# Changing a minibinder against a YdhG-like domain-containing protein

Target, a YdhG-like domain-containing protein: MDKSKIQFKTIDDYIAPFPKNVRNILKELRLAIKETAPKVEETISYGIPTFDLNGRHLVHFAAYKNHIGFYPTQSGIQTFKNDLSSFKTSTGTIQFPLNKPIPFDLIKKIVKFRVKETESRKE

Starting binder: MTKEEILEEILDFMEDEGPLELFVDEVFDFTPAELAAYLEEEFRKNGITAYISKENGNSFELDLEKDGDDFVLYIDYDPKNKSIFIRLEKQ

The two are predicted to dock like this:
Amino acid sequence: MDKSKIQFKTIDDYIAPFPKNVRNILKELRLAIKETAPKVEETISYGIPTFDLNGRHLVHFAAYKNHIGFYPTQSGIQTFKNDLSSFKTSTGTIQFPLNKPIPFDLIKKIVKFRVKETESRKE
Amino acid sequence: MTKEEILEEILDFMEDEGPLELFVDEVFDFTPAELAAYLEEEFRKNGITAYISKENGNSFELDLEKDGDDFVLYIDYDPKNKSIFIRLEKQ
């Protein structure tokens, strides 16, 4: 992805300009999220793929030059802290290097936790 | 997170030269414009060339230079969820 930021309207439009190997990873990630959380609605927020459940942001992801960013909120990161110990994390964010296998099984566990957390809220 | 905590995270990552991404869910005590202006001023106080290079609604870009390295800081706010996505990218 070059230095300019493009505002996309759909996840399909976001994925389209990436190289084929990255597009395949993003499509697999999108599918993993939707299979784990079939009631989510897809959208774009913050210029990145976003998945909403019950009108609230559930998770996001993005692709960069050398990594995938996965954004399950800080509660998702804290809950899976030990499983995430080999990945770079920051407030609300996880980085998965593109030169290593993407841990889709871990991602599904985090999404499942976020679904349970989101469905248990009393708002 | 406070503006001061956000500043410290960014400064730490500029020293490490890695990409930074922050997703801040509690931004009720400042606007994105106030954050951008605060960061611009504080970067300058820390010897970093800084200026807001783009403003577009709830989105801001700051161009930064530290020790000959160029960075772009992206700030994106979602008023529906009242959260800020911050990203620092080395050029």

Every structure and binding outcome here was predicted by computer, not measured.

## Tryptophan in place of Asp78

The first mutant put tryptophan in place of the binder's Asp78, a fourth-strand residue that lay against target Tyr46 and hydrogen-bonded to target His57. Predicted affinity fell, so the starting design remained the running best.

Tryptophan kept both partners, although binder Glu21 lost a hydrogen bond to target Gln95. The local contacts did not explain the drop.

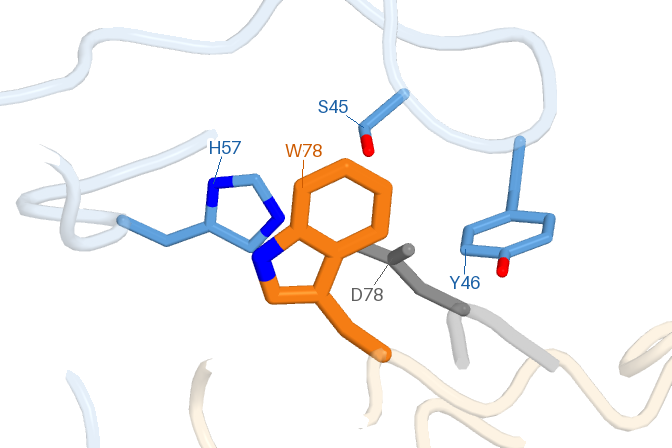
Tryptophan (orange) in place of Asp78 (gray), with target Ser45, Tyr46 and His57 (blue). The close-ups each come from a single predicted structure, whose polar contacts are dashed; the text counts only contacts that most of the models share.

## Isoleucine in place of Glu61

Glu61, on the binder's third strand, had no consistent partner on the target. Following a change to isoleucine, the binder was expected to bind about as tightly as the running best.

Isoleucine only grazed target Ser4, probably too peripheral a contact to matter, and was not kept.

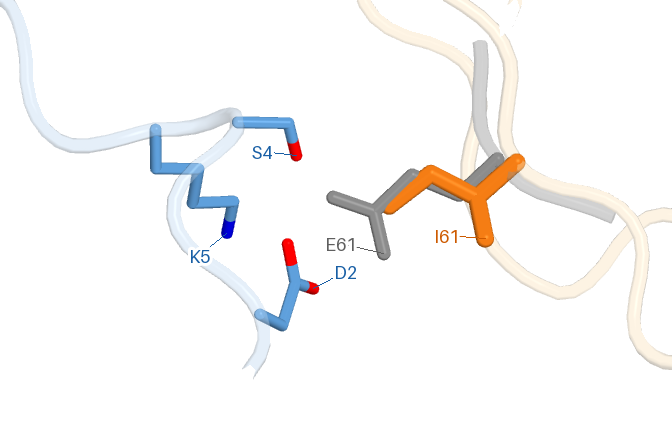
Isoleucine in place of Glu61, with target Asp2, Ser4 and Lys5.

## Threonine, leucine and tyrosine at 19, 78 and 83

Threonine replaced first-strand Pro19, which touched target His67 and made backbone hydrogen bonds to target Lys88 and Gln95. Leucine replaced Asp78, and tyrosine replaced fifth-strand Ser83, hydrogen-bond partners of target His57 and Tyr46 respectively. With these changes, the binder's predicted grip was worse.

The bonds from position 19 to target Lys88 and from 78 to target His57 disappeared, as did binder Phe85's contact with target Ile48. Any of these losses could have contributed.

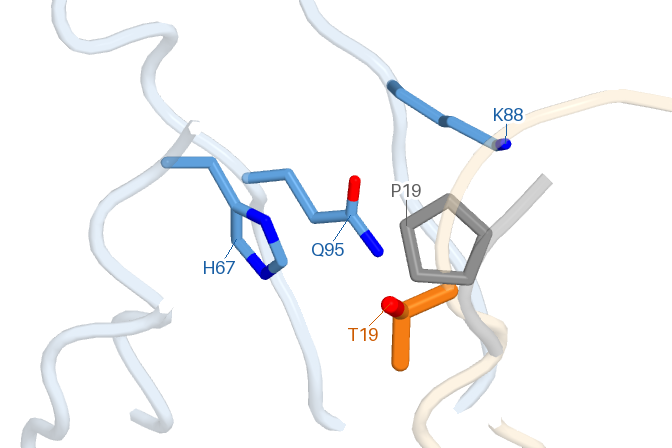
Threonine in place of Pro19, with target His67, Lys88 and Gln95.

## Glutamine, serine and isoleucine at 61, 78 and 85

This mutant had glutamine in place of the unengaged Glu61, serine in place of Asp78 beside target His57, and isoleucine in place of Phe85. That fifth-strand ring had nestled against target Tyr46, Ile48 and Tyr71. Owing to these changes, the modelled complex weakened greatly.

The binder could not be placed reliably. Removing a broad ring from a hydrophobic patch was a plausible cause, though not tested alone.

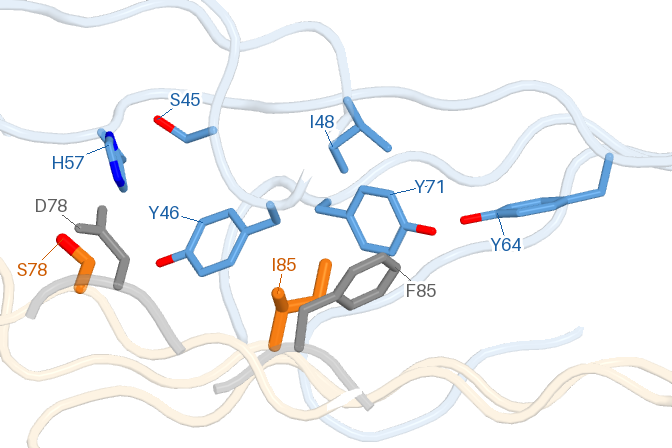
Isoleucine in place of Phe85 and serine in place of Asp78, with target Tyr46, Ile48, His57 and Tyr71.

## Tyrosine, valine and leucine at 21, 78 and 87

Tyrosine replaced first-strand Glu21, which hydrogen-bonded to target His67, Tyr71 and Gln95. Valine replaced Asp78 beside target His57, and leucine replaced fifth-strand Arg87, which leaned on target Tyr64. For this mutant, computed affinity fell.

The binder shifted. Its Tyr21 met target Ile48 and Tyr71 without the old hydrogen bonds, Val78 kept only target Tyr46, and Leu87 had no lasting partner. New polar contacts elsewhere apparently did not compensate.

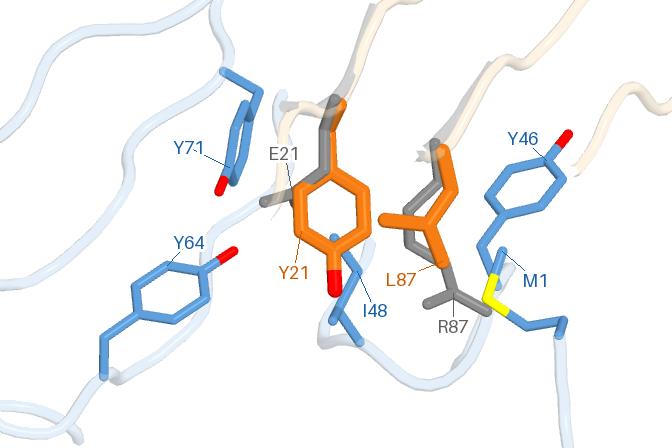
Tyrosine in place of Glu21 and leucine in place of Arg87, the old binder overlaid on the new pose, with target Ile48, Tyr64 and Tyr71.

## Arginine, methionine and glutamine at 74, 81 and 85

Arginine went in place of fourth-strand Tyr74, which brushed target Lys3, and methionine in place of Asn81, a loop residue hydrogen-bonded to target His57. Glutamine replaced Phe85 on the hydrophobic patch. Following these changes, the binder was predicted to bind far less tightly.

No dependable binding arrangement emerged. Suspicion again fell on position 85, since a polar amide would cover that patch poorly, but the other changes could share the blame.

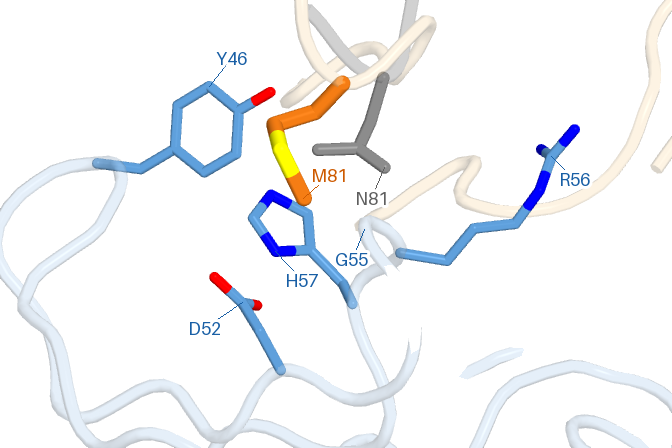
Methionine in place of Asn81, with target Gly55, Arg56 and His57.

## Glycine, methionine and glutamate at 20, 76 and 83

Glycine replaced first-strand Leu20, which skimmed target Ser90. Methionine replaced fourth-strand Asp76, which touched target Tyr46 and formed a salt bridge with target Lys5. Glutamate replaced Ser83, a hydrogen-bond partner of the same tyrosine. With these changes, the predicted grip improved, and the mutant became the running best.

Met76 gave up the salt bridge but stayed against the tyrosine, Glu83 kept the hydrogen bond, and Gly20 grazed target Gln95. On the binder's first helix, Glu9 gained a bond to the backbone of target Thr91. Methionine may suit an aromatic neighbor better than aspartate does, but no change was isolated.

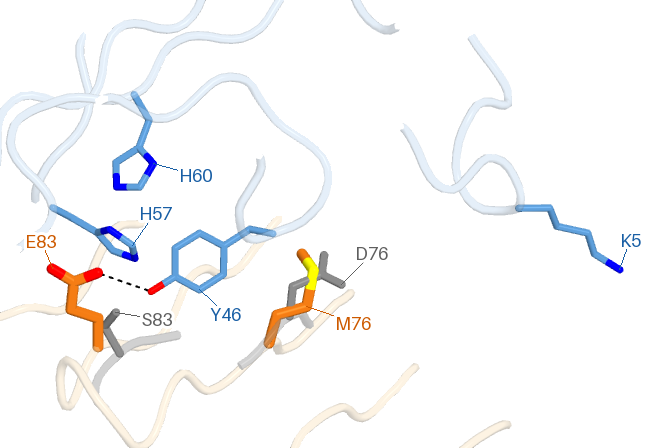
Glutamate in place of Ser83 and methionine in place of Asp76, with target Lys5, Tyr46, His57 and His60.

## Isoleucine, valine and isoleucine at 85, 87 and 89

Along the binder's fifth strand, isoleucine replaced Phe85 on the hydrophobic patch, valine replaced Arg87 beside target Tyr64, and isoleucine replaced the unengaged Glu89. As a result, the computed complex weakened sharply.

The binder's position became uncertain. These branched residues generally favor strands, but may have lacked the reach and shape to cover the target's tyrosines.

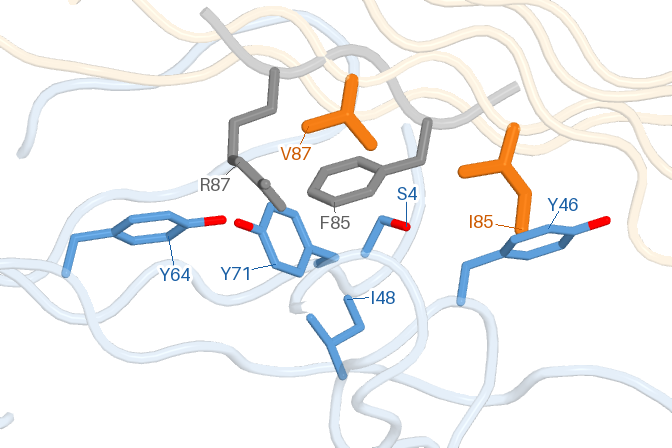
Isoleucine in place of Phe85 and valine in place of Arg87, with target Tyr46, Ile48, Tyr64 and Tyr71.

## Leucine, serine and leucine at 21, 23 and 81

Leucines replaced Glu21, bonded to target His67 and Tyr71, and Asn81, bonded to target His57. Serine replaced first-strand Phe23, which sat among target Tyr46, His60, Tyr71 and Gly92. For this mutant, predicted affinity fell steeply.

The model offered no trustworthy contacts to inspect. Removing hydrogen-bonding groups and a large hydrophobic side chain together probably cost too many anchors.

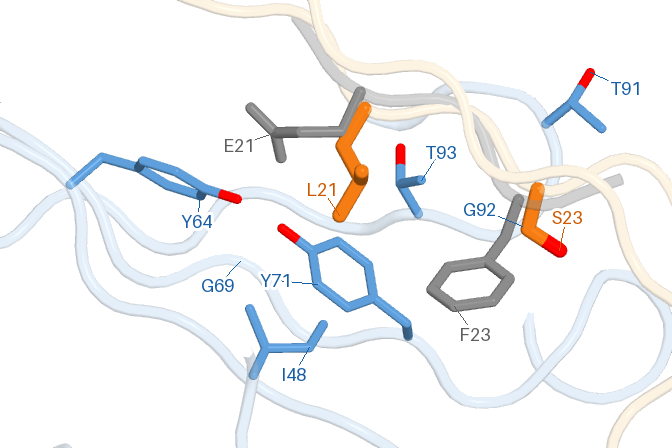
Leucine in place of Glu21 and serine in place of Phe23, overlaid on the earlier pose, with target Tyr64, Tyr71, Gly92 and Thr93.

## Leucine in place of Met76

The binder's Met76 rested on target Tyr46. Following a change to leucine, the binder was expected to hold about as tightly as the running best.

Leucine met the same ring, suggesting that either nonpolar side chain could do the job. Methionine stayed.

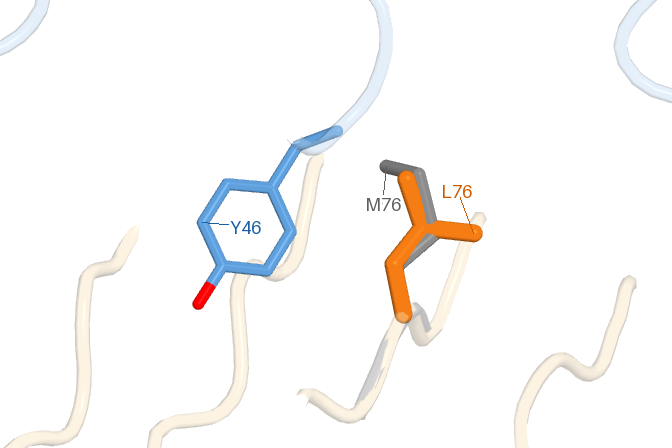
Leucine in place of Met76, with target Tyr46.

## Leucine in place of Phe23

Besides touching target Tyr46, His60, Tyr71 and Gly92, the binder's Phe23 made a backbone-to-backbone hydrogen bond with target Thr91. With leucine in its place, the binder was predicted to grip far better, making this the running best.

Leu23 kept the backbone bond and traded target Tyr46 for Thr73. Binder Glu83 now lay against that tyrosine and hydrogen-bonded to target His60, while binder Asn81 gained a bond to the backbone of target His57. The smaller hydrophobic side chain probably let neighboring polar groups settle closer.

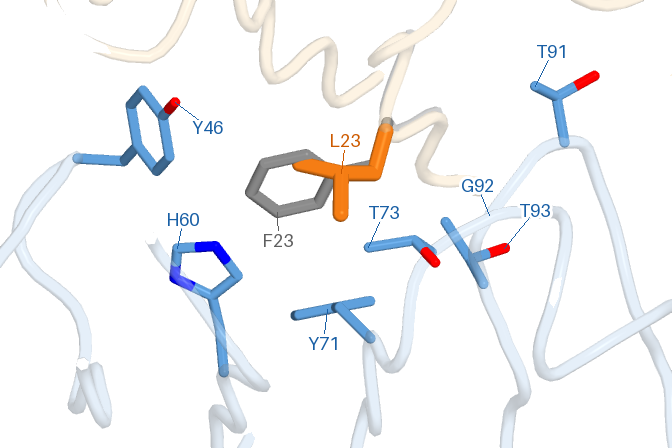
Leucine in place of Phe23, with target Tyr46, His60, Tyr71, Thr73 and Thr91.

## Histidine in place of Asn81

The binder's Asn81 now hydrogen-bonded to both the backbone and side chain of target His57. With histidine there, the modelled complex stayed about as stable as before.

His81 kept the side-chain bond, touched target Arg56 and moved the backbone bond to target Gly55. It looked like an even trade, and the running best was unchanged.

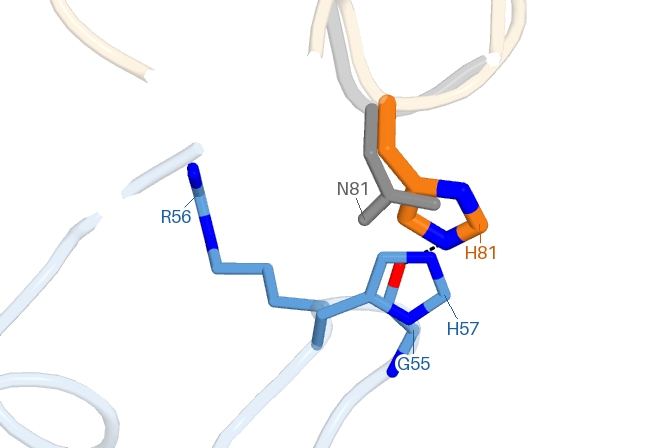
Histidine in place of Asn81, with target Gly55, Arg56 and His57.

## Isoleucine in place of Leu22

Leu22, on the binder's first strand, lay against target Thr91. For the isoleucine mutant, predicted affinity stayed level.

The similarly sized side chain preserved that contact, and binder Leu23 lost touch with target His60 at no apparent cost. Leu22 was retained.

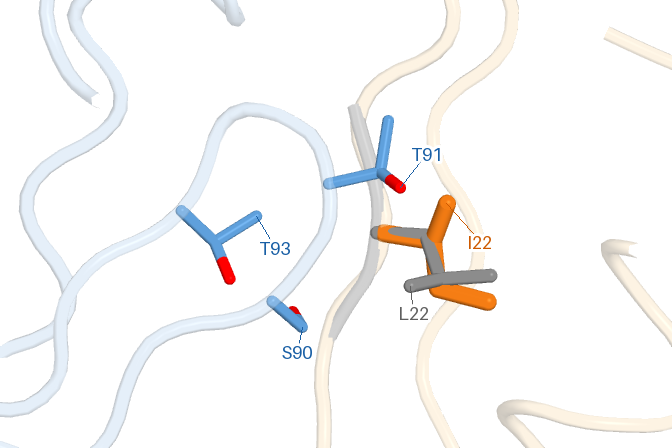
Isoleucine in place of Leu22, with target Ser90, Thr91 and Thr93.

## Glutamine in place of Glu9

From the binder's first helix, Glu9 hydrogen-bonded to the backbone and side chain of target Thr91. Following a change to glutamine, computed binding was about as tight as before.

The amide made the same bonds, suggesting that they needed no charge. Binder Asp16 gained a salt bridge to target Lys88, while binder Glu21 lost its bond to target Gln95. The change was not carried forward.

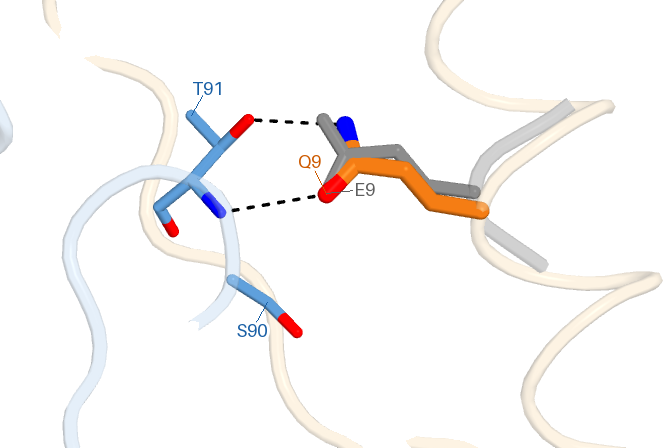
Glutamine in place of Glu9, with target Ser90 and Thr91.

## Threonine, glutamate and histidine at 19, 74 and 81

Threonine replaced Pro19, which contacted target His67 and Gln95. Glutamate replaced Tyr74, by now without a regular partner, and histidine replaced Asn81 beside target His57. With these changes, the predicted grip improved, and all three entered the running best.

Glu74 formed a salt bridge with target Lys5, His81 spanned target Gly55 to His57, and Thr19 only brushed proline's former partners. Binder Asp16 and Glu17 paired with target Lys88, and binder Arg87 hydrogen-bonded to target Tyr64. Since histidine alone had been neutral, charge pairing was a plausible explanation, though the individual contributions remained unresolved.

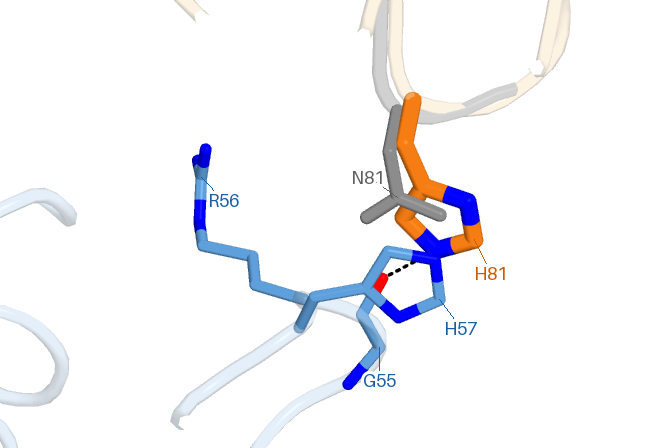
Histidine in place of Asn81, with target Gly55, Arg56 and His57.

## Isoleucine in place of Leu22, revisited

Isoleucine again replaced Leu22, which still touched target Thr91 in the updated binder. The modelled complex held together about as well as before.

That contact survived, and binder Leu23 again parted from target His60. The two isomers seemed interchangeable here, and leucine stayed.

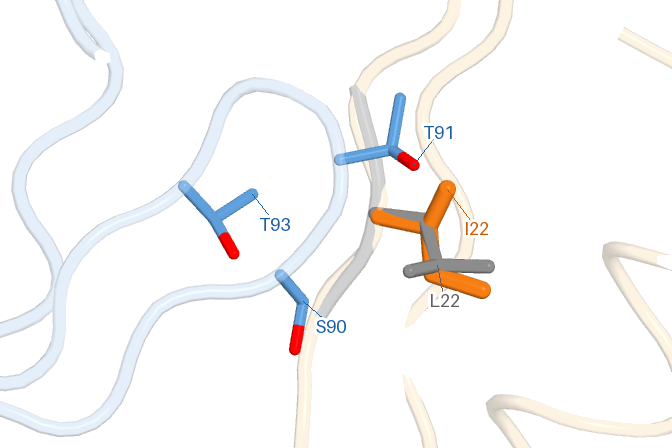
Isoleucine in place of Leu22, with target Ser90, Thr91 and Thr93.

## Histidine, tyrosine and histidine at 13, 22 and 24

Histidine replaced first-helix Phe13, which rested on target Ser90. On the first strand, tyrosine replaced Leu22, which lay against target Thr91, and histidine replaced Val24, which grazed it. For this mutant, predicted affinity fell sharply.

His13 scarcely reached the serine, Tyr22 moved onto it, and His24 met the threonine. Binder Met1, Leu23 and Asp25 each lost contact with a target neighbor. Bulkier strand residues may have crowded this target loop.

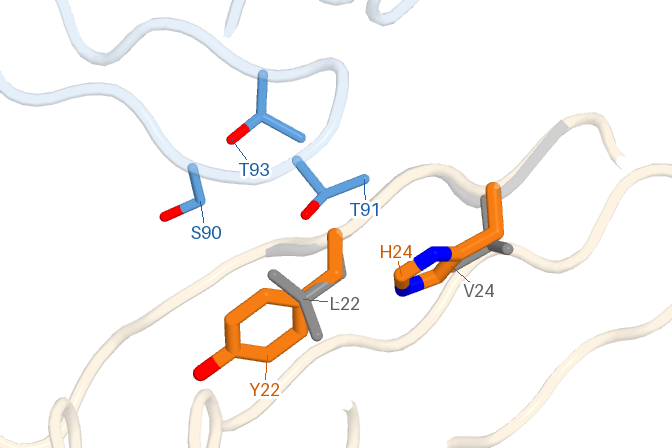
Tyrosine in place of Leu22 and histidine in place of Val24, with target Ser90, Thr91 and Thr93.

## Threonine in place of His81

The binder's His81 hydrogen-bonded to target Gly55 and His57 and leaned on target Arg56. Following a change to threonine, the binder was expected to bind less tightly.

Thr81 merely touched target His57, and binder Glu83 lost its packing against target Tyr46 and its bond to target His60. Threonine was probably too short to bond as asparagine and histidine had.

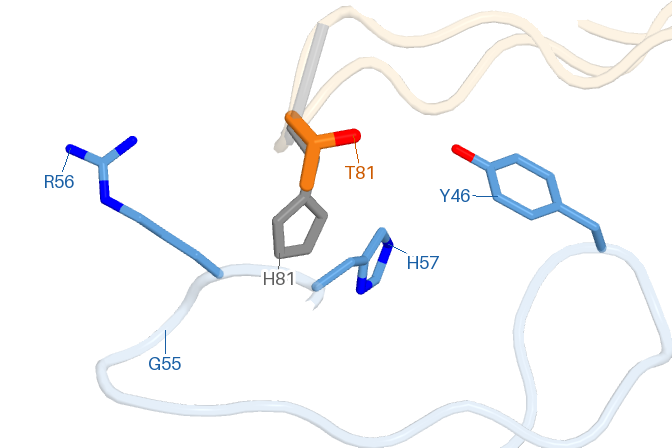
Threonine in place of His81, with target Tyr46, Gly55, Arg56 and His57.

## Isoleucine at 16 and prolines at 25 and 87

Isoleucine replaced loop residue Asp16, which paired with target Lys88. Prolines replaced loop residue Asp25, beside target Thr73, and Arg87, bonded to target Tyr64. With these changes, the predicted grip was far worse.

The binder shifted, Ile16 and Pro87 found no stable partners, and Pro25 met target Gln74 and Thr91. Binder Glu9 lost its bonds to that threonine. Proline lacks a backbone amide hydrogen, so it may also have disturbed the fifth strand.

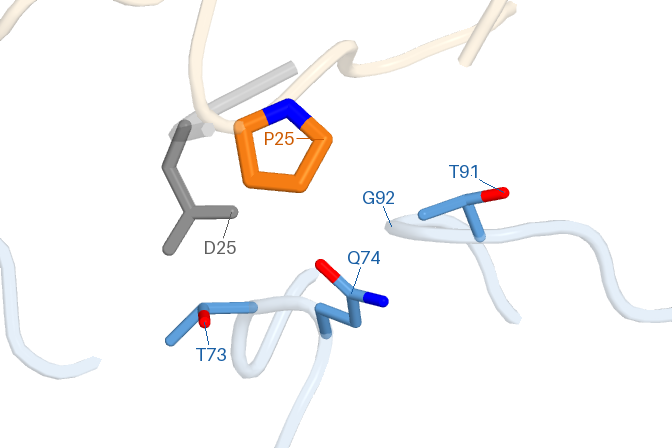
Proline in place of Asp25, with target Thr73, Gln74, Thr91 and Gly92.

## What this target wants from a binder

The overall best design carried Thr19, Gly20, Leu23, Glu74, Met76, His81 and Glu83. It was predicted to bind far better than the start, with a confidently modelled interface.

Final binder: MTKEEILEEILDFMEDEGTGELLVDEVFDFTPAELAAYLEEEFRKNGITAYISKENGNSFELDLEKDGDDFVLEIMYDPKHKEIFIRLEKQ

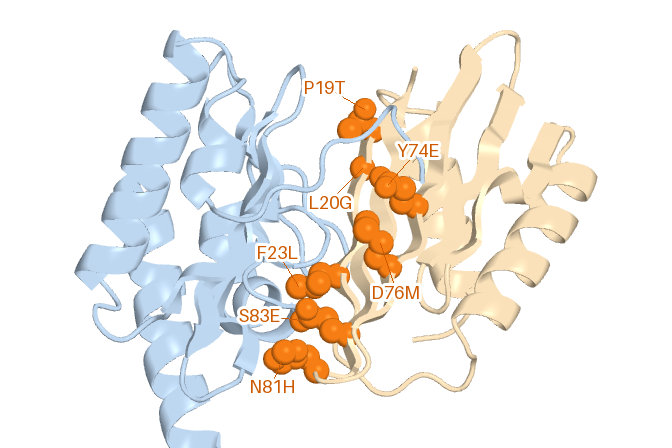
The final complex, with the target pale blue, the binder pale orange and the changed side chains as orange spheres.

The predictions favored a first strand hydrogen-bonded to the backbone of target Thr91, with glutamate at binder position 21 reaching target His67 and Tyr71. Leucine at 23 gave the clearest single gain, suggesting that fit mattered more than bulk.

On the binder's fourth and fifth strands, they favored phenylalanine at 85 against target Tyr46, Ile48 and Tyr71, with methionine or leucine at 76. Around these, binder Asp78, Glu83 and histidine or asparagine at 81 supplied hydrogen bonds to the patch formed by target Tyr46, His57 and His60, while binder Arg87 met target Tyr64. Acidic residues facing target Lys5 and Lys88 accompanied a further gain. Binder position 22 accepted leucine or isoleucine, and position 9 glutamate or glutamine.

The predictions disfavored tryptophan at 78 and threonine at 81. On evidence from combined changes only, they also argued against replacing binder Phe85, Glu21 or Arg87, putting large rings at 22 and 24, and introducing prolines at 25 and 87.